The target is a transcriptional regulator, or possibly one domain of it: MGLFSRLFGSSKDSEAKKEIEPIEHKGFLIYAESLQEGGQYRVAGRITKEVEGELKSHRFIRSDVLTSEADANELMVKKAQMFIDQMRGEIFS

The starting antibody Fv, numbered sequentially along each chain: VH: EVQLVQSGAEVKKPGSSVKVSCKASGYTFNDHIISWVRQAPGQGLEWMGVIIPIIGKTNYAQKFQGRVTITADESTSTAYMELSSLRSEDTAVYYCARSEYVDSLTLDYWGQGTLVTVSS VL: NFMLTQPHSVSESPGKTVTISCTRSSGSIDVFYVQWYQQRPGSAPTTVIYENNKRPSGVPDRFSGSIDSSSNSASLTISGLKTEDEADYYCQSYDSSSGEVVFGGGTKLTVL

Backbone model:
């Protein structure tokens, strides 16, 4: 069983399935789910964390659009990691 | 046109504090973030910290933690950097610089710099 | 924590091409984007490359940036050198463990 996703860093290419294997960053899970907009991909996804038994989720959408889905997802992960860092993890509210 | 205009040069004694201002114009102040970067004479660039004006959060380089305070006044579109307990090693040009957002730490516009000289 | 190491100085003749390296001491150069700044004597820095290889509006296309994963480095390449390119050049990346911006030590480019 498993989640298949196109993830950057140490993750291997995965067969495309409905579930995406997230990148973990400082206790957060980052799901790169860039949105197809015609011939381009908008940087988008989710950042989640279980807090006191409750799964919290932040919808992450940016103005960046790229022609490659892989590139958009790579950019999403990099932006999400920096976002988590600079907000000091205060991203749910 | 985006501009960052800084306050004038200062001469300070060791142990005192300095507060440098950075007035922003040509864009919506709260849509962007401000970093502070310094450069000692003949030396390279050194990042000091950042403020996210819309929420008032700051992040400081570990080297300056406890001595630097970065603030912003939305009503005047002005950021401030205060460095306390000054030493001769703090003699530098201090720059403010803008980034688009917290997840894009590209410094796309820079102020003209403020020379701070610390001498006894 | 990591360092970005640049050559202290480089020189080349007008019309030629120069490449300035920026080597990351630990962790992968690929994890976060690299920016490049130009600083002319007595002036504030200006951005010449952002996000590894993109040029801001107004920067000539003779400035280009690249990443070499095998040497764990970034490069700024300036072709068709002009005397106005004589400046200090800084690379910059990001340290996610500390949440800090990291600059390279700088490279003085002399156009002879």
């Amino acid at each position: 069983m498993g989640l298949f996703s196109r993830l950057f860093g140490s993750s291997k290419d995965s067969e495309a399935k409905k579930e995406i294997e997230p990148i973990e960053h400082k206790g957060f899970l980052i799901y790169a789910e860039s949105l197809q907009e015609g011939g381009q991909y908008r940087v988008a996804g989710r950042i989640t964390k279980e807090v006191e038994g409750e799964l919290k989720s932040h919808r992450f959408i940016r103005s960046d659009v790229l022609t490659s889905e892989a590139d958009a997802n790579e950019l999403m992960v990099k932006k999400a990691q920096m976002f988590i860092d600079q907000m000091r993890g205060e991203i749910f509210s | 046109e985006v501009q960052l205009v800084q306050s004038g040069a200062e001469v300070k004694k060791p142990g005192s504090s300095v507060k440098v201002s950075c007035k922003a114009s040509g864009y919506t102040f709260n849509d962007h973030i401000i970093s502070w970067v310094r450069q000692a004479p003949g030396q390279g660039l050194e990042w000091m910290g950042v403020i996210i004006p819309i929420i008032g959060k700051t992040n400081y380089a570990q080297k300056f933690q406890g001595r630097v305070t970065i603030t912003a006044d939305e009503s005047t579109s002005t950021a401030y950097m205060e460095l306390s307990s000054l030493r001769s090693e703090d003699t530098a040009v201090y720059y403010c610089a803008r980034s688009e957002y917290v997840d894009s730490l590209t410094l796309d516009y820079w102020g003209q710099g403020t020379l701070v000289t610390v001498s006894s | 924590n990591f360092m970005l190491t640049q050559p202290h100085s480089v020189s080349e003749s007008p019309g030629k091409t120069v490449t300035i390296s920026c080597t990351r001491s630990s962790g992968s150069i690929d994890v976060f984007y690299v920016q490049w700044y130009q600083q002319r004597p007595g002036s504030a820095p200006t951005t010449v490359i952002y996000e590894n290889n993109k040029r801001p509006s107004g920067v000539p296309d003779r400035f280009s940036g690249s990443i070499d994963s095998s040497s764990n480095s970034a490069s700024l390449t300036i072709s068709g050198l002009k005397t106005e390119d004589e400046a200090d050049y800084y690379c910059q990346s990001y340290d996610s463990s500390s949440g800090e911006v990291v600059f390279g030590g700088g490279t003085k480019l002399t156009v002879l």

All structures and binding effects here are computed, not measured, and may be mistaken.

The first mutant swaps VL Tyr33 to Asp in CDR-L1, where the ring lies against target Leu75 and Lys78. Predicted binding is improved, and this mutant becomes the current lead. Asp33 forms a salt bridge with target Lys78, while VL Val31 loses its backbone hydrogen bond to that lysine. Pairing the lysine's charge is probably worth more than covering it with a ring.

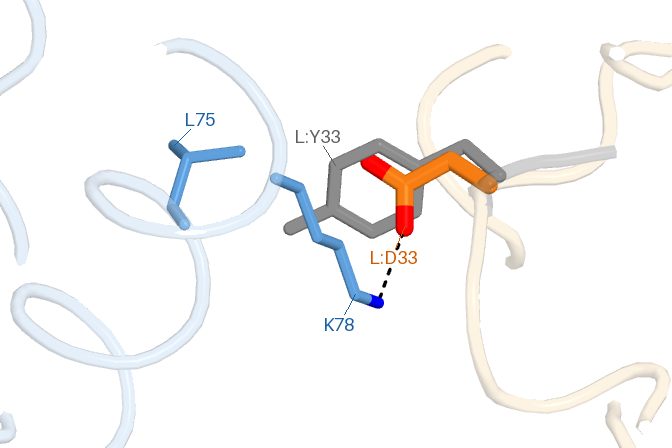
VL Tyr33 to Asp beside target Leu75 and Lys78, with the old side chain gray, the new one orange and target residues blue. Dashes in these pictures mark polar contacts in a single prediction; the text counts only contacts that most of the models share.

Next door, VL Phe32 to Leu replaces a ring that rests on target Gln81 and Met82. For this mutant, the expected strength of binding shrinks sharply, and the current lead stands. No reliable bound structure emerges. Leucine is still hydrophobic, so this stretch of target helix may need the reach and flat face of phenylalanine.

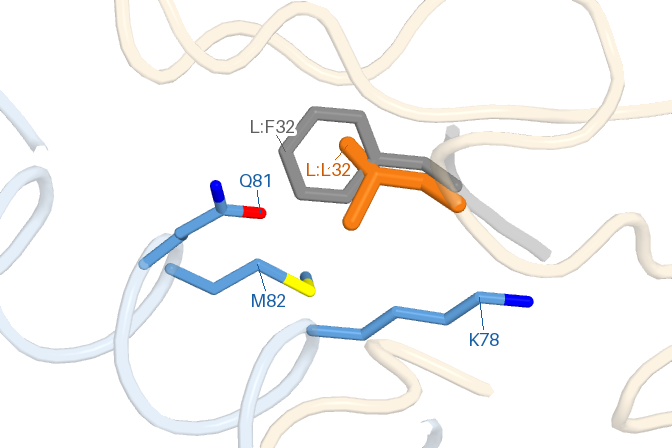
VL Phe32 to Leu, overlaid on the current lead's pose, with target Lys78, Gln81 and Met82.

VL Asp30 to Gly comes paired with VL Gly99 to Ala. Asp30 only grazes target Glu74 and Lys78, and Gly99, in CDR-L3, makes a backbone hydrogen bond to target Gln86. Per the model, binding moves far downward relative to the current lead, and the mutant is dropped. Gly30 gains a backbone hydrogen bond to target Lys78, but Ala99 merely brushes target Asp85 and Gln86, and VH Tyr101 comes away from target Phe83. Adding or removing glycine changes a loop's freedom, which might disturb the fit, though this mutant cannot separate the swaps.

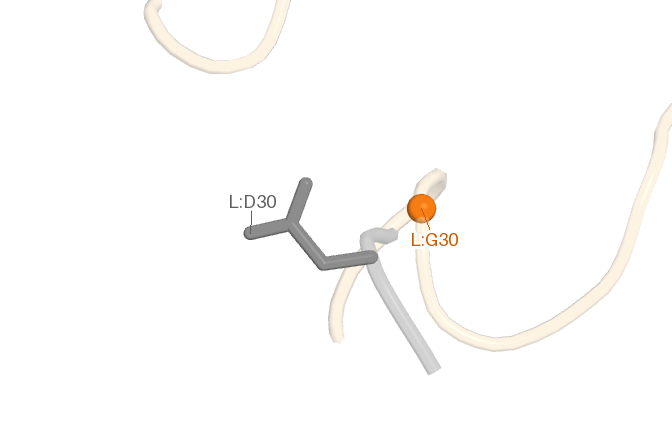
VL Asp30 to Gly, with no target residue near enough to draw.

The next mutant combines VH Asp103 to Ser with VL Asp33 to Val. Asp103, in CDR-H3, forms salt bridges with target Arg62 and Lys79 and lies against the latter, while Asp33 pairs with target Lys78. The change seems to hurt predicted binding badly, so the aspartates stay. The Fv cannot be placed on the target with confidence. Stripping negative charge from opposite this basic patch is the likely cause, with each swap's share unknown.

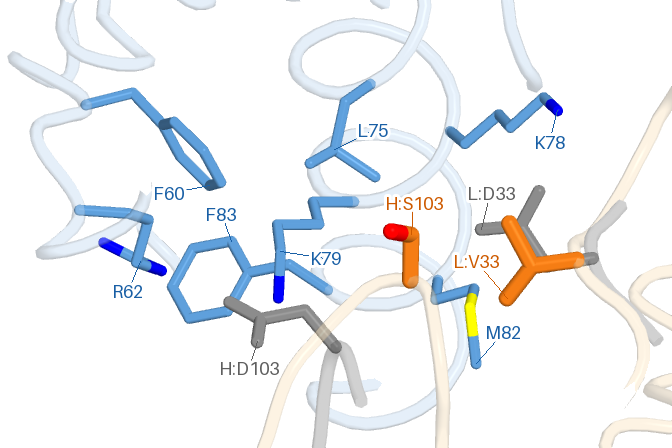
VH Asp103 to Ser and VL Asp33 to Val, overlaid on the current lead's pose, with target residues including Arg62, Lys78 and Lys79.

VL Asp30 to Gly now appears alone, removing the side chain that skims target Glu74 and Lys78. The computed call on binding is strongly unfavorable, and the current lead is unchanged. There is no dependable complex to inspect, and the faint contacts of Asp30 do not explain so large a loss.

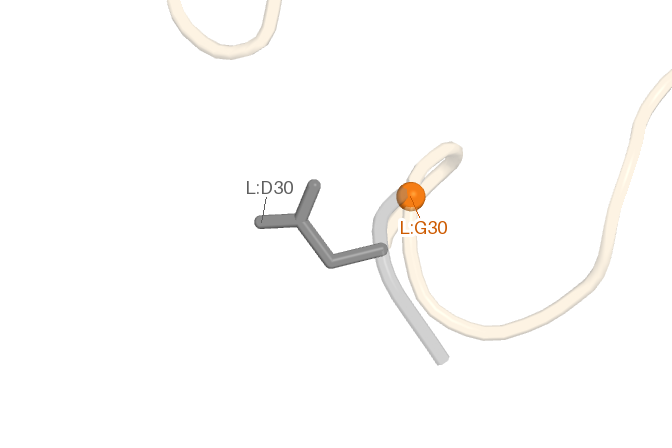
VL Asp30 to Gly as a single swap, with no target residue within drawing range.

Three swaps arrive together: VH Ile52 to Val, VH Lys57 to Tyr and VH Leu105 to Asn. In CDR-H2, Ile52 just reaches target Met87, while Lys57 lies along target Met87 and the like-charged Arg88 and forms a salt bridge with target Glu90. Leu105, in CDR-H3, sits against target Met82. Modelled binding is severely impaired, and none of the swaps is kept. The bound arrangement is uncertain. Losing the salt bridge and reducing hydrophobic cover over the methionines could each contribute.

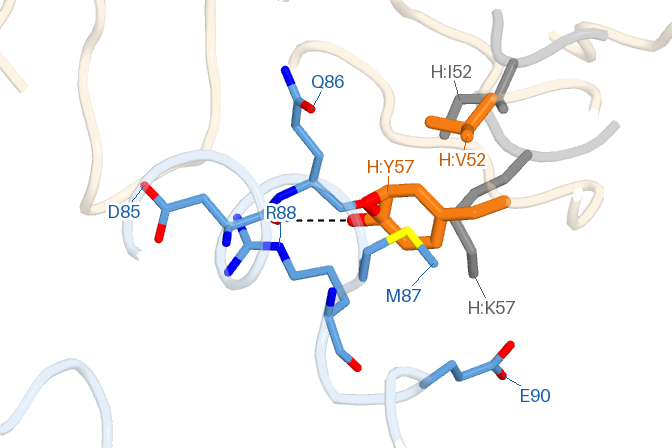
VH Lys57 to Tyr and VH Ile52 to Val, with target residues including Met87, Arg88 and Glu90.

VH Lys57 to Glu reverses the charge that sits near target Arg88 and pairs with target Glu90. The predicted strength of binding shrinks greatly, so Lys57 remains. No trustworthy structure results. Glutamate might suit the arginine, but it would repel target Glu90, which suggests that the existing salt bridge matters more than relieving the nearby like charge.

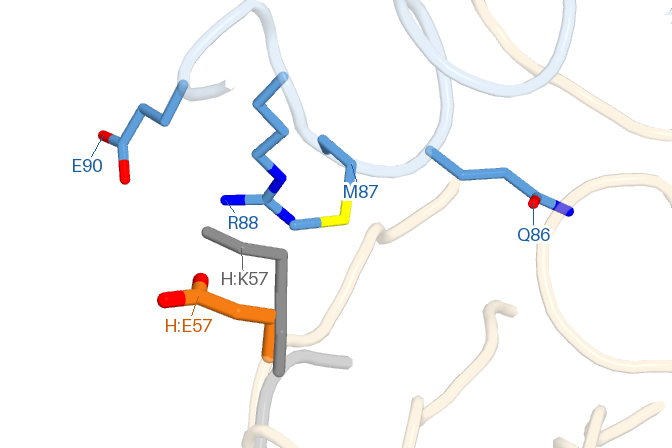
VH Lys57 to Glu, with target Gln86, Met87, Arg88 and Glu90.

Another mutant joins VH Asp103 to Phe with VL Val31 to Lys. Asp103 bridges to target Arg62 and Lys79, and Val31 lightly touches target Lys78 and Gln81. Per the model, binding moves steeply downward, and the current lead holds. The mutant finds no convincing position on the target. Plausibly both swaps work against the basic patch, one removing an acid and the other adding a positive charge.

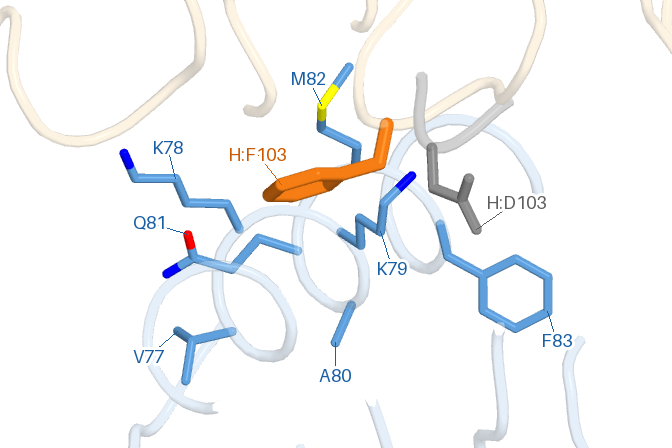
VH Asp103 to Phe, overlaid on the current lead's pose, with target Val77 through Phe83.

VH Ile33 to Val, in CDR-H1, is combined with VL Asp30 to Gly and VL Gly99 to Ala. Ile33 has no steady target contact, Asp30 grazes target Glu74 and Lys78, and the Gly99 backbone bonds to target Gln86. The change seems to help predicted binding, and all three swaps enter the current lead. Ala99 keeps the backbone bond, Gly30 brushes target Lys78, and VL Phe32 now also rests on that lysine. Only VH Val33 distinguishes this mutant from the earlier pair that fared so poorly, so it makes the difference in this combination. It has no steady target contact either, and an indirect effect on loop seating is only a guess.

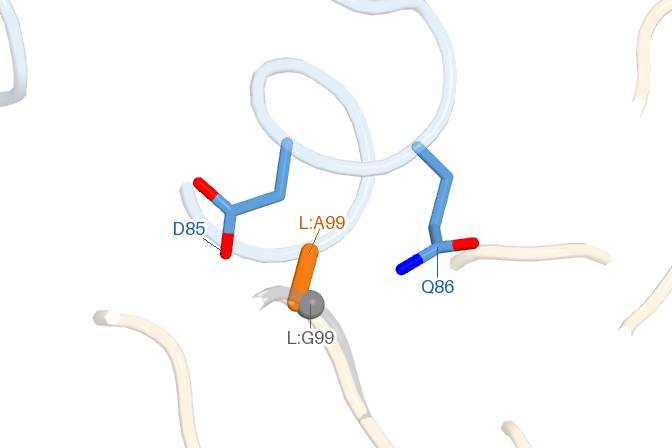
VL Gly99 to Ala, with target Asp85 and Gln86.

VH Val102 to Gln comes with VL Phe32 to Tyr. Val102 nestles against target Phe83 and Gln86, and Phe32 covers target Lys78, Gln81 and Met82. The call on modelled binding is heavily unfavorable, and neither swap carries forward. The new contacts cannot be read reliably. Both swaps put polar groups where nonpolar side chains fit closely, so crowding or the cost of burying those groups may be responsible.

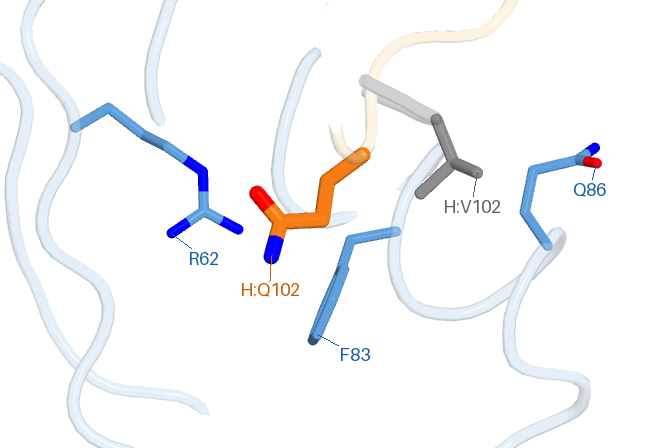
VH Val102 to Gln, overlaid on the current lead's pose, with target Arg62, Phe83 and Gln86.

The next pair is VH Asn59 to Glu and VH Ser104 to Ile. Asn59, in CDR-H2, lies against target Gln86 and hydrogen-bonds to its backbone and side chain, as well as to target Arg88. Ser104 skims target Lys79 and Met82. Binding is predicted to be greatly impaired, leaving the current lead in place. No well-defined complex is found. Glutamate cannot donate hydrogen bonds as the amide does, and isoleucine may crowd CDR-H3, so either could be at fault.

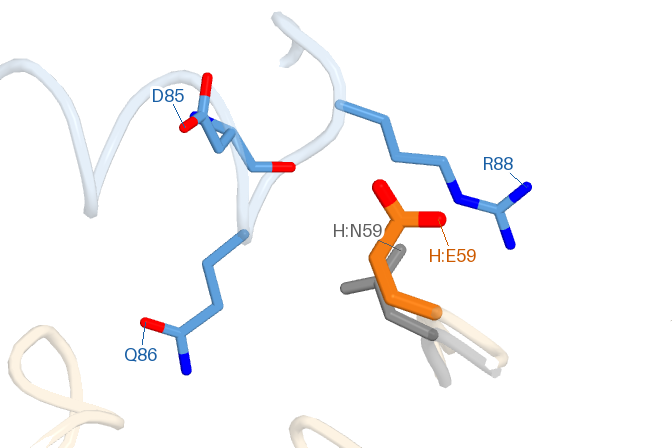
VH Asn59 to Glu, with target Asp85, Gln86 and Arg88.

VL Gly30 to Lys is tried with VL Glu51 to Arg. Gly30 hardly touches target Lys78, while Glu51, in CDR-L2, sits close to the like-charged target Asp64. For this mutant, the expected strength of binding grows, and it becomes the current lead. Arg51 forms a salt bridge with target Asp64, Lys30 only grazes target Lys78, and VH Val102 loses its packing against target Phe83. Turning repulsion into attraction is a plausible reason, although neither swap is tested alone.

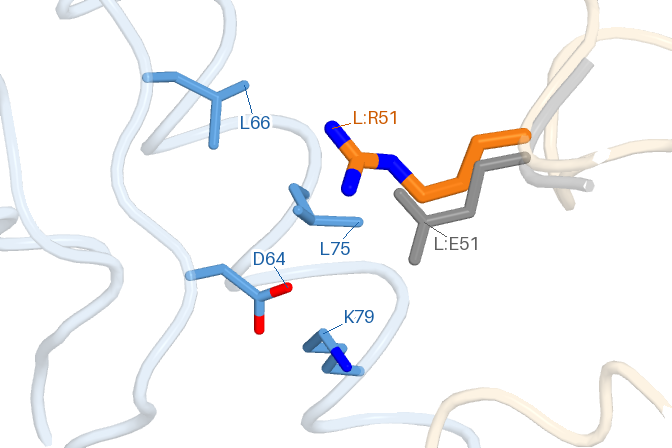
VL Glu51 to Arg, with target Asp64, Leu66, Leu75 and Lys79.

A triple mutant carries VL Asp33 to Val, VL Arg51 to Glu and VL Tyr94 to Phe. Asp33 and Arg51 pair with target Lys78 and Asp64, respectively. Tyr94, in CDR-L3, lies on target Met82 and Asp85 and hydrogen-bonds to target Asp85 and Gln86. Per the model, binding moves far downward, and the current lead is retained. No credible placement emerges. The swaps remove complementary charges and the tyrosine hydroxyl at once, so the loss probably reflects missing polar contacts but cannot be assigned to one site.

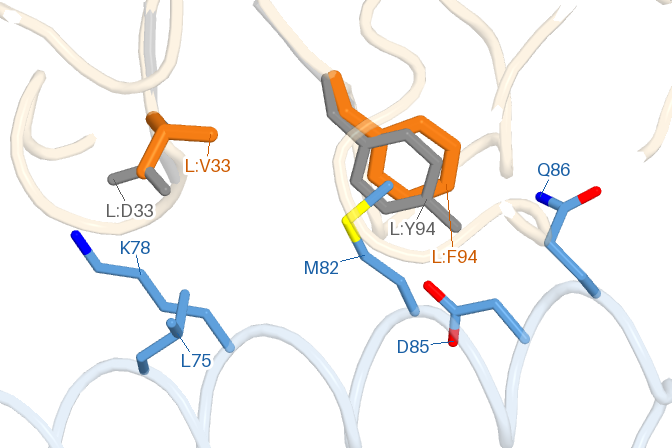
VL Tyr94 to Phe and VL Asp33 to Val, overlaid on the current lead's pose, with target Leu75, Lys78, Met82, Asp85 and Gln86.

VH Asn59 to Val replaces the amide that hydrogen-bonds to target Gln86 and Arg88. The swap seems to hurt computed binding and is not kept. Valine still rests on target Gln86 but makes none of those bonds, and target Arg88 also loses its packing with VH Lys57 and its bond to the VH Thr58 backbone. VH Val102 and Asp103 gain packing against target Phe83, and Asp103 adds a backbone bond to target Lys79. These gains apparently fail to repay the lost polar network.

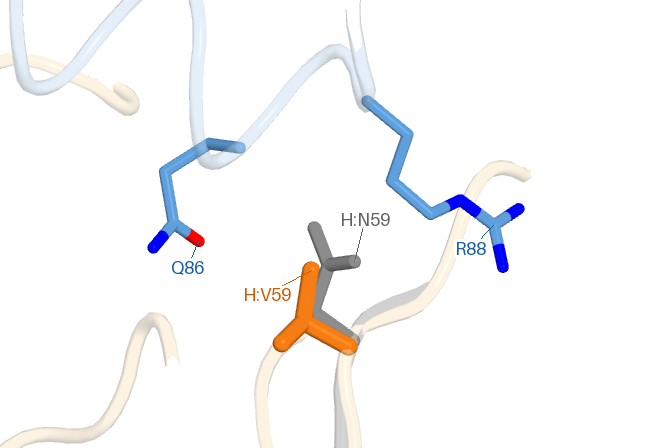
VH Asn59 to Val, with target Gln86 and Arg88.

VH Asp103 to Tyr replaces the acid paired with target Arg62 and Lys79. The call on predicted binding is strongly unfavorable, and the current lead stays. Tyrosine lies against target Lys79 and Met82 without the salt bridges. VH Glu100 picks up a bridge to target Lys79 but sits near the like-charged target Asp64. Contacts also lapse between VH Tyr101 and target Phe83, VL Phe32 and target Gln81, and VL Ser96 and target His25. The site appears to need a compact acid, consistent with the serine and phenylalanine mutants.

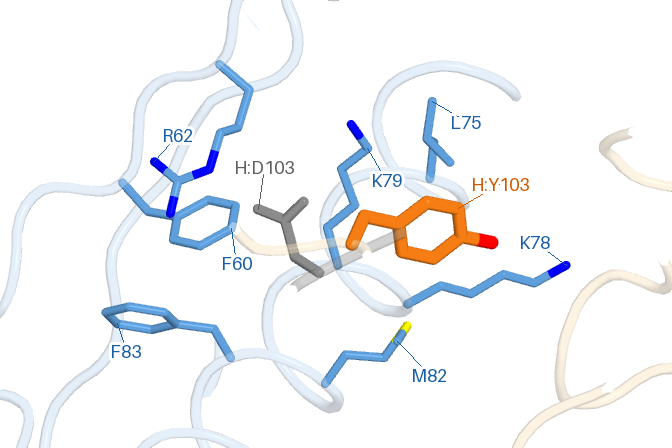
VH Asp103 to Tyr, with target residues including Arg62, Lys79, Met82 and Phe83.

The best design overall carries VH Ile33 to Val, VL Asp30 to Lys, VL Tyr33 to Asp, VL Glu51 to Arg and VL Gly99 to Ala. It is predicted to bind far better than the start, with a confidently modelled interface. Its sequence is: VH: EVQLVQSGAEVKKPGSSVKVSCKASGYTFNDHVISWVRQAPGQGLEWMGVIIPIIGKTNYAQKFQGRVTITADESTSTAYMELSSLRSEDTAVYYCARSEYVDSLTLDYWGQGTLVTVSS VL: NFMLTQPHSVSESPGKTVTISCTRSSGSIKVFDVQWYQQRPGSAPTTVIYRNNKRPSGVPDRFSGSIDSSSNSASLTISGLKTEDEADYYCQSYDSSSAEVVFGGGTKLTVL

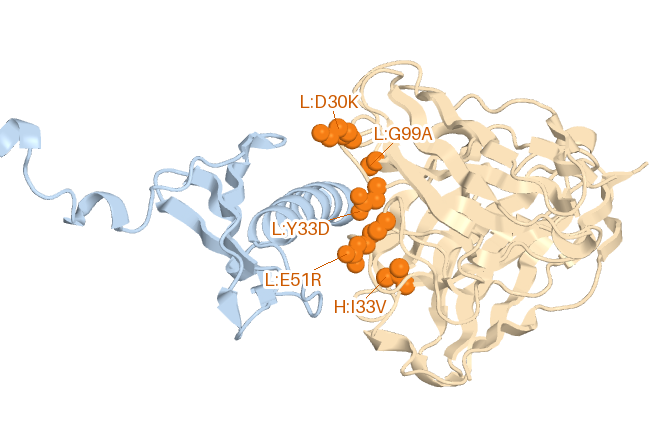
The whole final complex, with the target pale blue, the binder pale orange and side chains that differ from the start as orange spheres.

Against this target, the predictions favor matching charges site by site. That means aspartate at VH 103 for target Arg62 and Lys79, aspartate at VL 33 for target Lys78, and lysine at VH 57 for target Glu90. Arginine at VL 51 for target Asp64 fits the pattern, though its support comes only from combined swaps.

They also favor nonpolar cover over the target's helical Met82, Phe83 and Met87, supplied by VL Phe32 and Tyr94 and by VH Ile55, Tyr101 and Leu105. Of these, only VL Phe32 is tested alone, and its ring is preferred to leucine. Target Asp85, Gln86 and Arg88 take hydrogen bonds, notably from the VH Asn59 amide and VL Tyr94, while VL Ser96 links target Asp85, His25 and Lys26.

The predictions argue against neutralizing or reversing the paired charges, shrinking VL Phe32 or replacing the amide at VH 59, and less firmly against polar swaps at VH 102 and 105. VL 30, VL 99 and VH 33 are best judged together, since the same VL swaps fare very differently depending on a VH residue with no steady target contact.